The target was the peroxyureidoacrylate/ureidoacrylate amidohydrolase RutB from Acidipropionibacterium, or possibly one domain of it, and the binder was a 75-residue miniprotein. All structures and binding outcomes here were computed, and none was measured.

Target: MTQNRTALIVIDLQKDVLANAYDSDGVVSRVVGLVDRAHAEQVPVIWVQHNDEAMPLGSDQWQLDDRLVRADGDARIDKTYGDSFSNPQLPALLERLGMRRLVIAGAQTDQCIRCTWHSALILGYDSVLVSDAHTTEDGEFDGIELPARATIAQTNMYATWGSVYPDARGTATAADQVQFV

Starting binder: SDSLEKDLMFELYTFMLVAKDYDEFEELFDETLEKYRDVLGDDFDEDDFDFDKLFDRAESRFKELEEQEEAEQER

Predicted complex (target, then binder):
């Protein structure tokens, strides 16, 4: 018997994180839709917010994007490292809720999303990366341009690799095709 | 805007789900309040928060969990 106990995890959709991100308006709009559906379907929503010296706890730039609407019963977890599982409250919460499957959206694709995705799969959570609901900035390293669109596509490709994670399955699915059951 | 008040209260209510018992809930609460005092100093006014309601809910929550565990052990 398999119970589909799914939680929606929304990572770091904060004003400073989104300021220079590719298509942040579109990503936020799709996440609003996912959150609305999660609430209507009684799916737990877990909000993750990052803080550091550049984006201090309580500051204006630290706040969630104003379009995001939380409901009573939603959870909120702070973190100071890229991996959301670095805060032990997250795995404790998921265990207490009986969650087995995660739907992951947020920012930034190559940092907090990548780190959290990897840890979720390593820890045995079947996970859906919402392929059009994560984003990052254009970057450059060692003289090589790293366009946000390329980083997003590559991260979605990684999410489909079945031979990497022995105890969990990952997929990449567009927001309008995501199912929580 | 969703204020600091809302953000902190969402975090504190999450502790009712995370903590295994009332003692752990209190530890998480105390650590978190200290964090906000340290970061925000005079900008953190604890009188703005309904901690009485929070603790009433927590006491009921963990009493229910203890009763459920006792009932299950008797089966």
């Amino acid at each position: 018997m398999t119970q589909n106990r799914t939680a929606l995890i929304v990572i770091d959709l904060q004003k400073d994180v989104l300021a220079n991100a590719y298509d942040s308006d579109g990503v936020v709009s799709r996440v609003v839709g996912l959150v609305d559906r999660a609430h209507a379907e009684q799916v737990p929503v877990i909000w993750v917010q990052h803080n550091d010296e550049a984006m201090p706890l309580g500051s204006d730039q630290w706040q969630l994007d104003d379009r995001l609407v939380r409901a009573d019963g939603d959870a909120r977890i702070d973190k100071t490292y890229g991996d959301s599982f670095s805060n032990p409250q997250l795995p404790a919460l998921l265990e207490r809720l009986g969650m087995r499957r995660l739907v992951i959206a947020g920012a930034q694709t190559d940092q907090c999303i990548r780190c959290t995705w990897h840890s979720a799969l390593i820890l045995g959570y079947d996970s859906v990366l919402v392929s059009d609901a994560h984003t990052t900035e254009d970057g450059e390293f060692d003289g090589i341009e790293l366009p946000a669109r390329a980083t997003i596509a590559q991260t979605n490709m990684y999410a489909t690799w079945g031979s990497v994670y022995p105890d969990a399955r990952g997929t990449a699915t567009a927001a309008d095709q995501v199912q929580f059951v | 805007s969703d204020s600091l008040e809302k953000d902190l209260m969402f975090e504190l209510y999450t502790f009712m789900l995370v903590a295994k018992d009332y003692d752990e809930f209190e530890e998480l609460f105390d650590e978190t309040l200290e964090k906000y005092r340290d970061v925000l100093g005079d900008d953190f006014d604890e009188d703005d928060f309904d901690f009485d309601k929070l603790f009433d809910r927590a006491e009921s929550r963990f009493k229910e969990l203890e009763e459920q565990e006792e009932a299950e052990q008797e089966r």

The binder's first helix lay along the target's R70–D74 loop and A75–D78 strand, reaching Q89 and L93 in a target helix. Its second helix rested on target L57. Each round mutated the best binder so far, the parent sequence.

Round 1 tried F10→D, replacing a first-helix ring that lay against target R70, A71, D74 and R76. Predicted binding hardly changed, and the parent stayed. The aspartate formed a salt bridge with R70 and still touched R76, perhaps offsetting the lost packing.

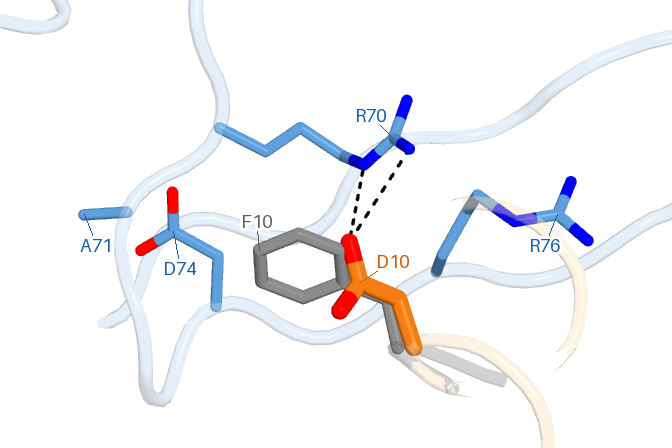
F10→D beside target R70, A71, D74 and R76, with the old side chain gray, the new one orange and target residues blue. The close-ups each come from a single predicted structure, whose polar contacts are dashed; the text counts only contacts that most of the models share.

Round 2 combined E11→M/L17→M. Binder E11 had paired with target R76, close to the like-charged D78, while L17 touched target L93. The pair was expected to hurt and was dropped. Both methionines packed against the target, but two salt bridges vanished, E11 to R76 and binder K35 to D78, which may have outweighed the packing.

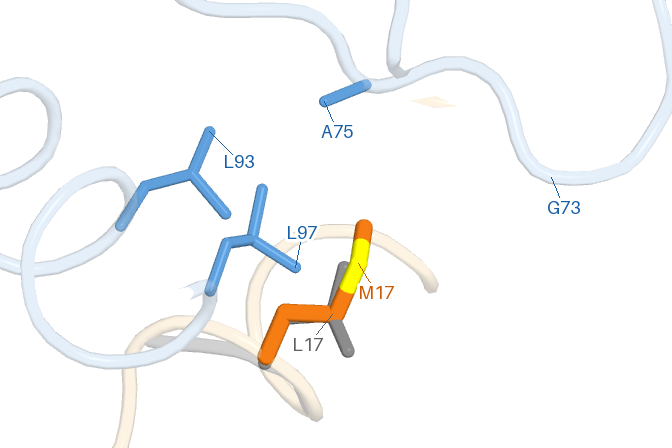
L17→M near target G73, A75, L93 and L97.

Round 3 revisited the ring on the target's loop with F10→N. This was expected to help and was carried forward. The asparagine hydrogen-bonded to the backbone of target A71, D72 and D74, and binder S3 gained a hydrogen bond to R70. An amide can donate hydrogen bonds to exposed backbone, which probably explains its advantage over phenylalanine and aspartate.

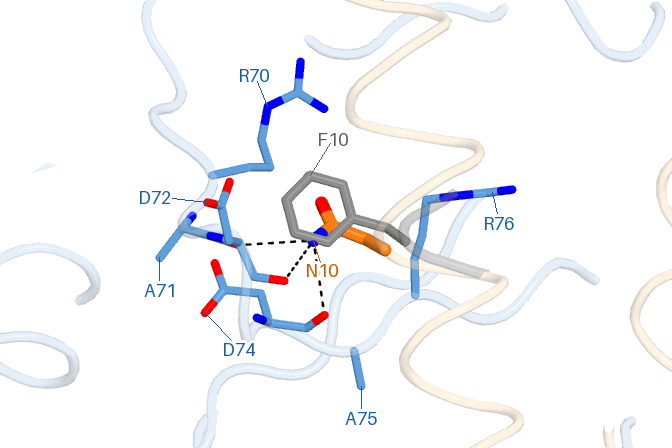
F10→N beside the target's R70–R76 segment.

Round 4 tested D7→T. The binder's aspartate had touched target W62, formed a salt bridge with R70 and shared a backbone hydrogen bond with R76. Expected to hurt badly, the mutation was discarded. Threonine kept the packing and hydrogen-bonded to R70, but lacked the backbone bond and the charge, which likely mattered between two arginines.

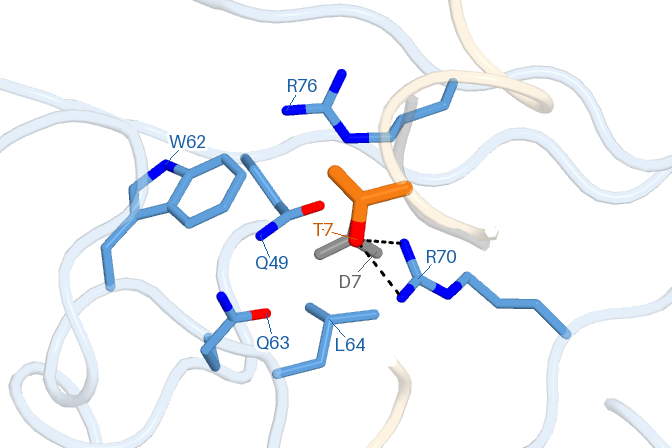
D7→T among target W62, R70 and R76.

Round 5 made Y36→W in the second helix, where tyrosine had touched target L57 and hydrogen-bonded to R76. The model expected it to help, so it joined the parent sequence. Tryptophan gave up the hydrogen bond but reached both L57 and W62, while binder L4 settled against target G58 and W62. Fuller coverage of this hydrophobic patch was the likely benefit.

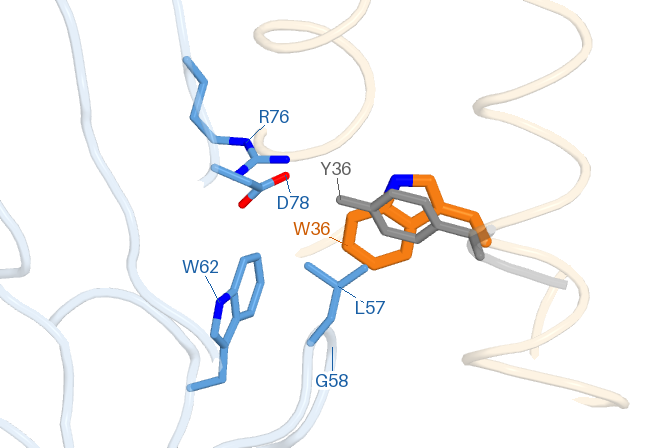
Y36→W near target L57, W62 and R76.

Round 6 paired K35→G/V39→I. Both binder residues had rested on target L57, and K35 also formed a salt bridge with D78. Together they were expected to hurt severely and were rejected. No reliable binding arrangement emerged. Glycine removes the charge and can weaken a helix, but its effect could not be separated from isoleucine's.

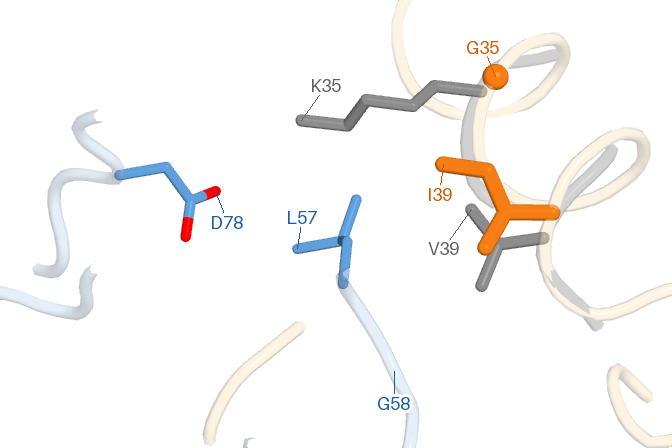
K35→G/V39→I laid onto the parent's pose, near target L57, G58 and D78.

Round 7 changed that lysine between target L57 and D78 alone, with K35→L. This too was expected to hurt greatly, and lysine stayed. The binder again could not be placed with confidence. Leucine is hydrophobic and favors helices, so the missing positive charge was a plausible cause.

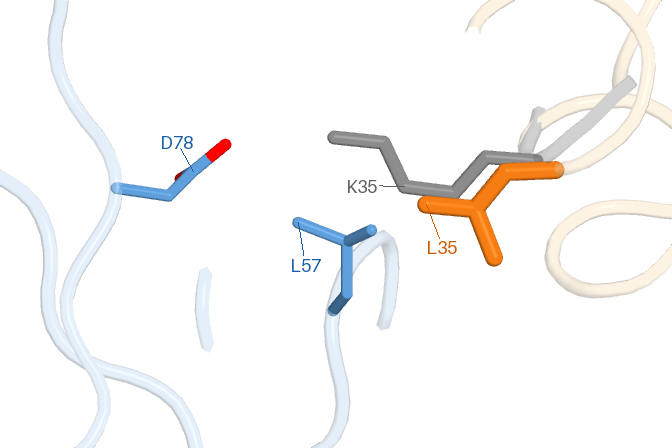
K35→L laid onto the parent's pose, beside target L57 and D78.

Round 8 introduced K6→G, removing a first-helix side chain that leaned on target R70. It was expected to hurt considerably and was not kept. Glycine scarcely reached R70, and binder S3 lost a hydrogen bond to it. Lost packing and a floppier helix could both have contributed.

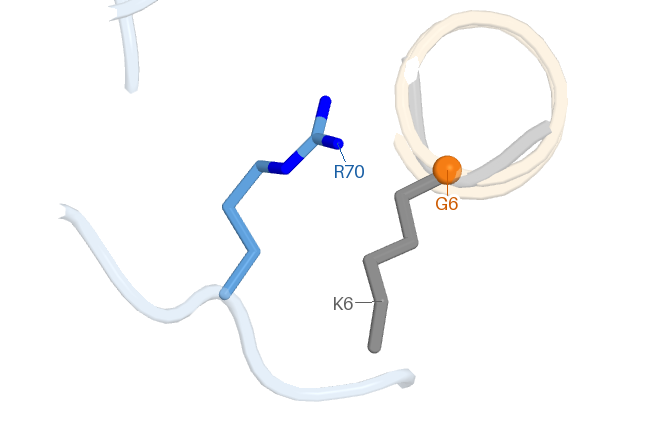
K6→G beside target R70.

Round 9 tried T14→W/V39→I. Binder T14 had touched target A75 and hydrogen-bonded to the R76 backbone, and V39 lay on L57. The prediction was that the pair would hurt heavily, leaving the parent in place. The complex had no dependable pose; tryptophan may have crowded the strand, though this round could not apportion blame.

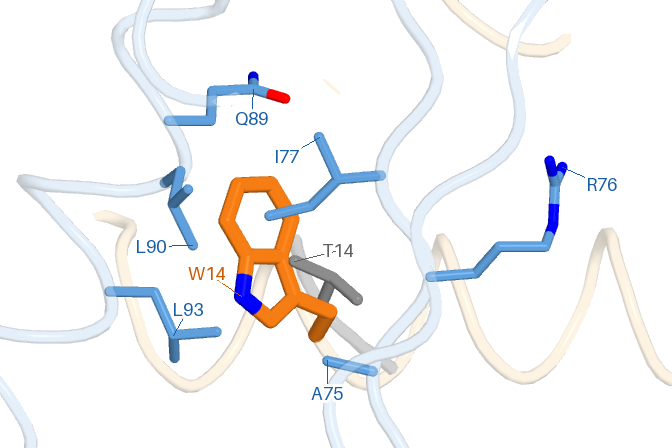
T14→W near target A75, R76, I77 and L93.

Round 10 brought E11→Q/Y13→T, altering the binder's glutamate opposite target R76 and a tyrosine resting on G73. The expected effect was about neutral, and neither was adopted. Glutamine hydrogen-bonded to R76 and D78, and threonine to the D72 backbone, while binder W36 lost touch with W62. Relief from repulsion by D78 may have balanced the lost salt bridge.

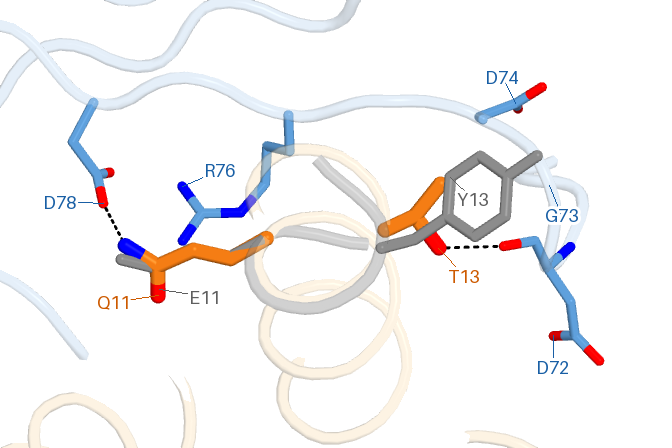
E11→Q/Y13→T beside target D72, G73, D74, R76 and D78.

Round 11 combined Y13→I/L40→M. The tyrosine had touched target G73, whereas L40, in the second helix, had no lasting target contact. This pair was expected to help, and both entered the parent sequence. Isoleucine spread across G73, D74 and A75, while methionine also made no stable contact. Closer packing at binder position 13 was a reasonable explanation, although neither mutation was tested alone.

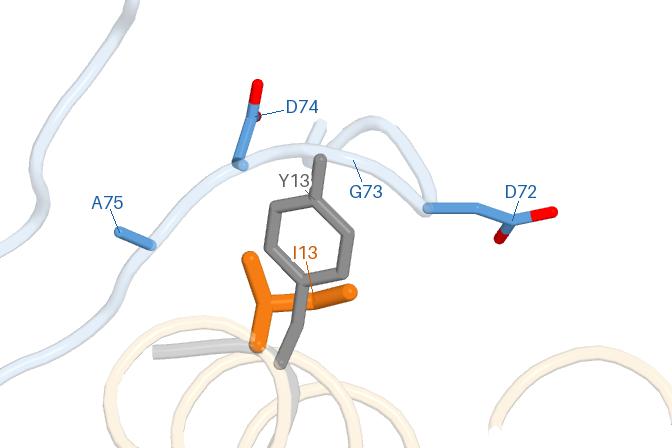
Y13→I against target D72, G73, D74 and A75.

Round 12 tested I13→T/K35→L. The isoleucine had covered target G73–A75, and the lysine by now touched only L57. A large loss was expected, so the pair was set aside. Threonine bonded to the D72 backbone but no longer packed against D74 or A75, and leucine still met L57. Either could have contributed, and K35→L had already been predicted to hurt alone.

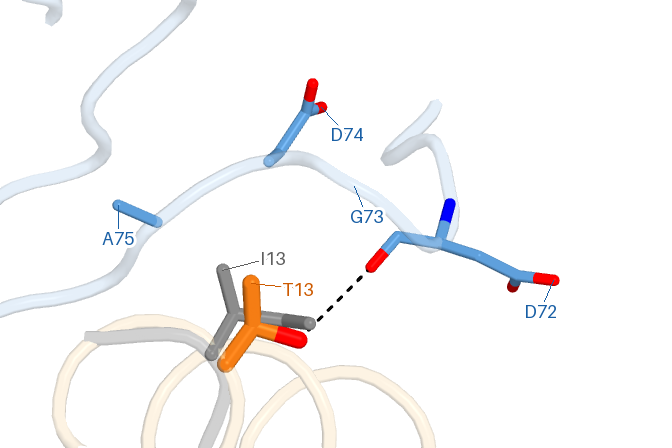
I13→T beside target D72, G73, D74 and A75.

Round 13 placed D7→F where the binder's aspartate engaged target W62, R70 and R76. Phenylalanine was expected to hurt sharply and was discarded. No trustworthy pose was found. Like threonine, it lacked a negative charge, again suggesting that the arginines favored an acidic partner.

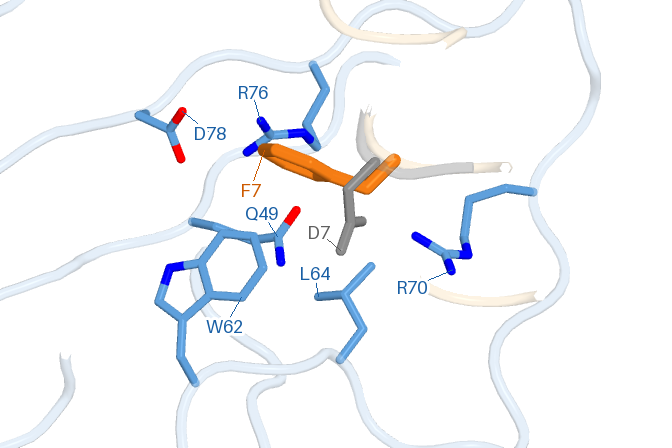
D7→F laid onto the parent's pose, among target W62, R70 and R76.

Round 14 made T14→W alone, replacing the hydroxyl that bonded to the target's R76 backbone. It was expected to hurt badly, and threonine remained. The binder's placement became uncertain even without V39→I, consistent with a site that needed a small hydrogen-bonding side chain.

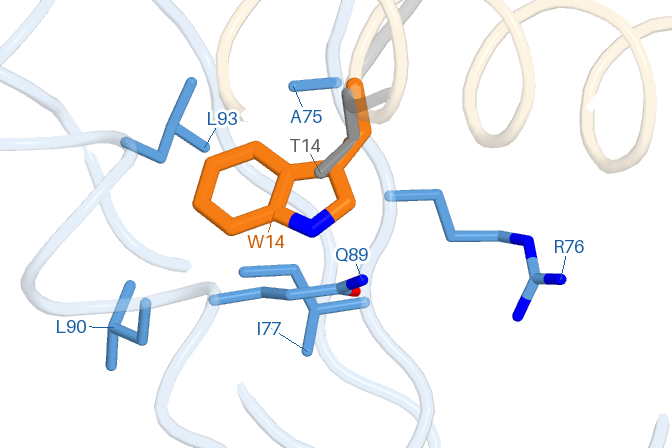
T14→W laid onto the parent's pose, near target A75, R76, I77 and L93.

Round 15 tried E11→D/K20→L. Binder E11 had paired with target R76, and K20, in a loop, only grazed R96. These were expected to hurt substantially and were dropped. Both new residues kept the old contacts, but binder L4 left W62 and Q63, and D7 lost its backbone bond to R76. The shorter acid may have shifted the helix, though the contacts did not establish the cause.

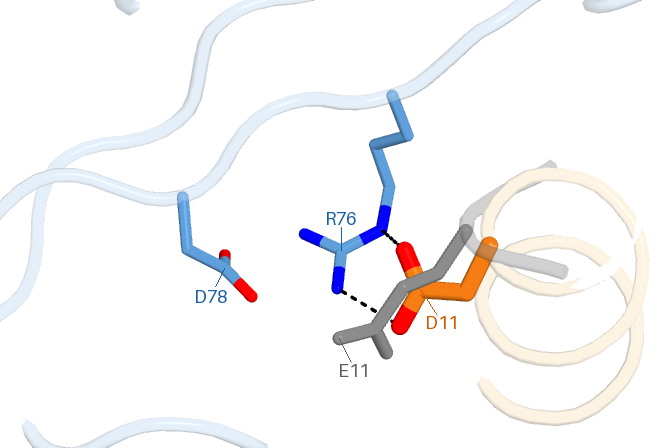
E11→D beside target R76 and D78.

The best design was therefore that of round 11, carrying F10→N/Y13→I/Y36→W/L40→M. It had a confidently modelled interface and was predicted to bind far better than the starting binder.

Final binder: SDSLEKDLMNELITFMLVAKDYDEFEELFDETLEKWRDVMGDDFDEDDFDFDKLFDRAESRFKELEEQEEAEQER

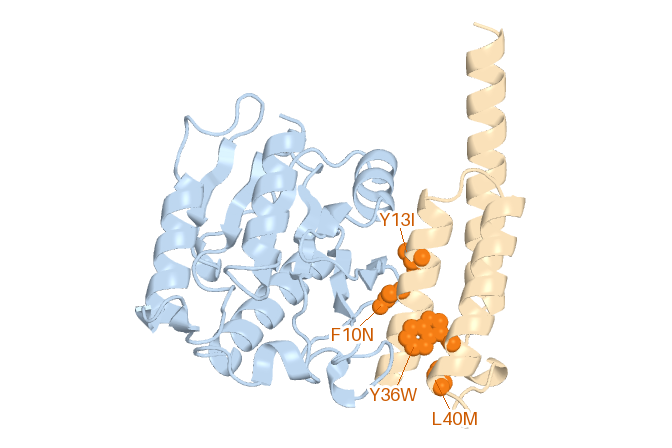
The whole final complex, with the target pale blue, the binder pale orange and side chains that differ from the start as orange spheres.

For this target, the predictions favored a polar core on the binder's first helix: an acid at position 7 for target R70 and R76, an amide at 10 for the loop backbone, and a small hydroxyl at 14 for the strand. Binder position 11 suited glutamate, with glutamine tolerated alongside another mutation. Around this core they favored hydrophobic packing, with tryptophan at 36 near target W62 and probably isoleucine at 13 over G73–A75, together with lysines at 6 and 35. They argued against neutralizing binder D7, putting a bulky ring at 14, and replacing K6 with glycine or K35 with leucine.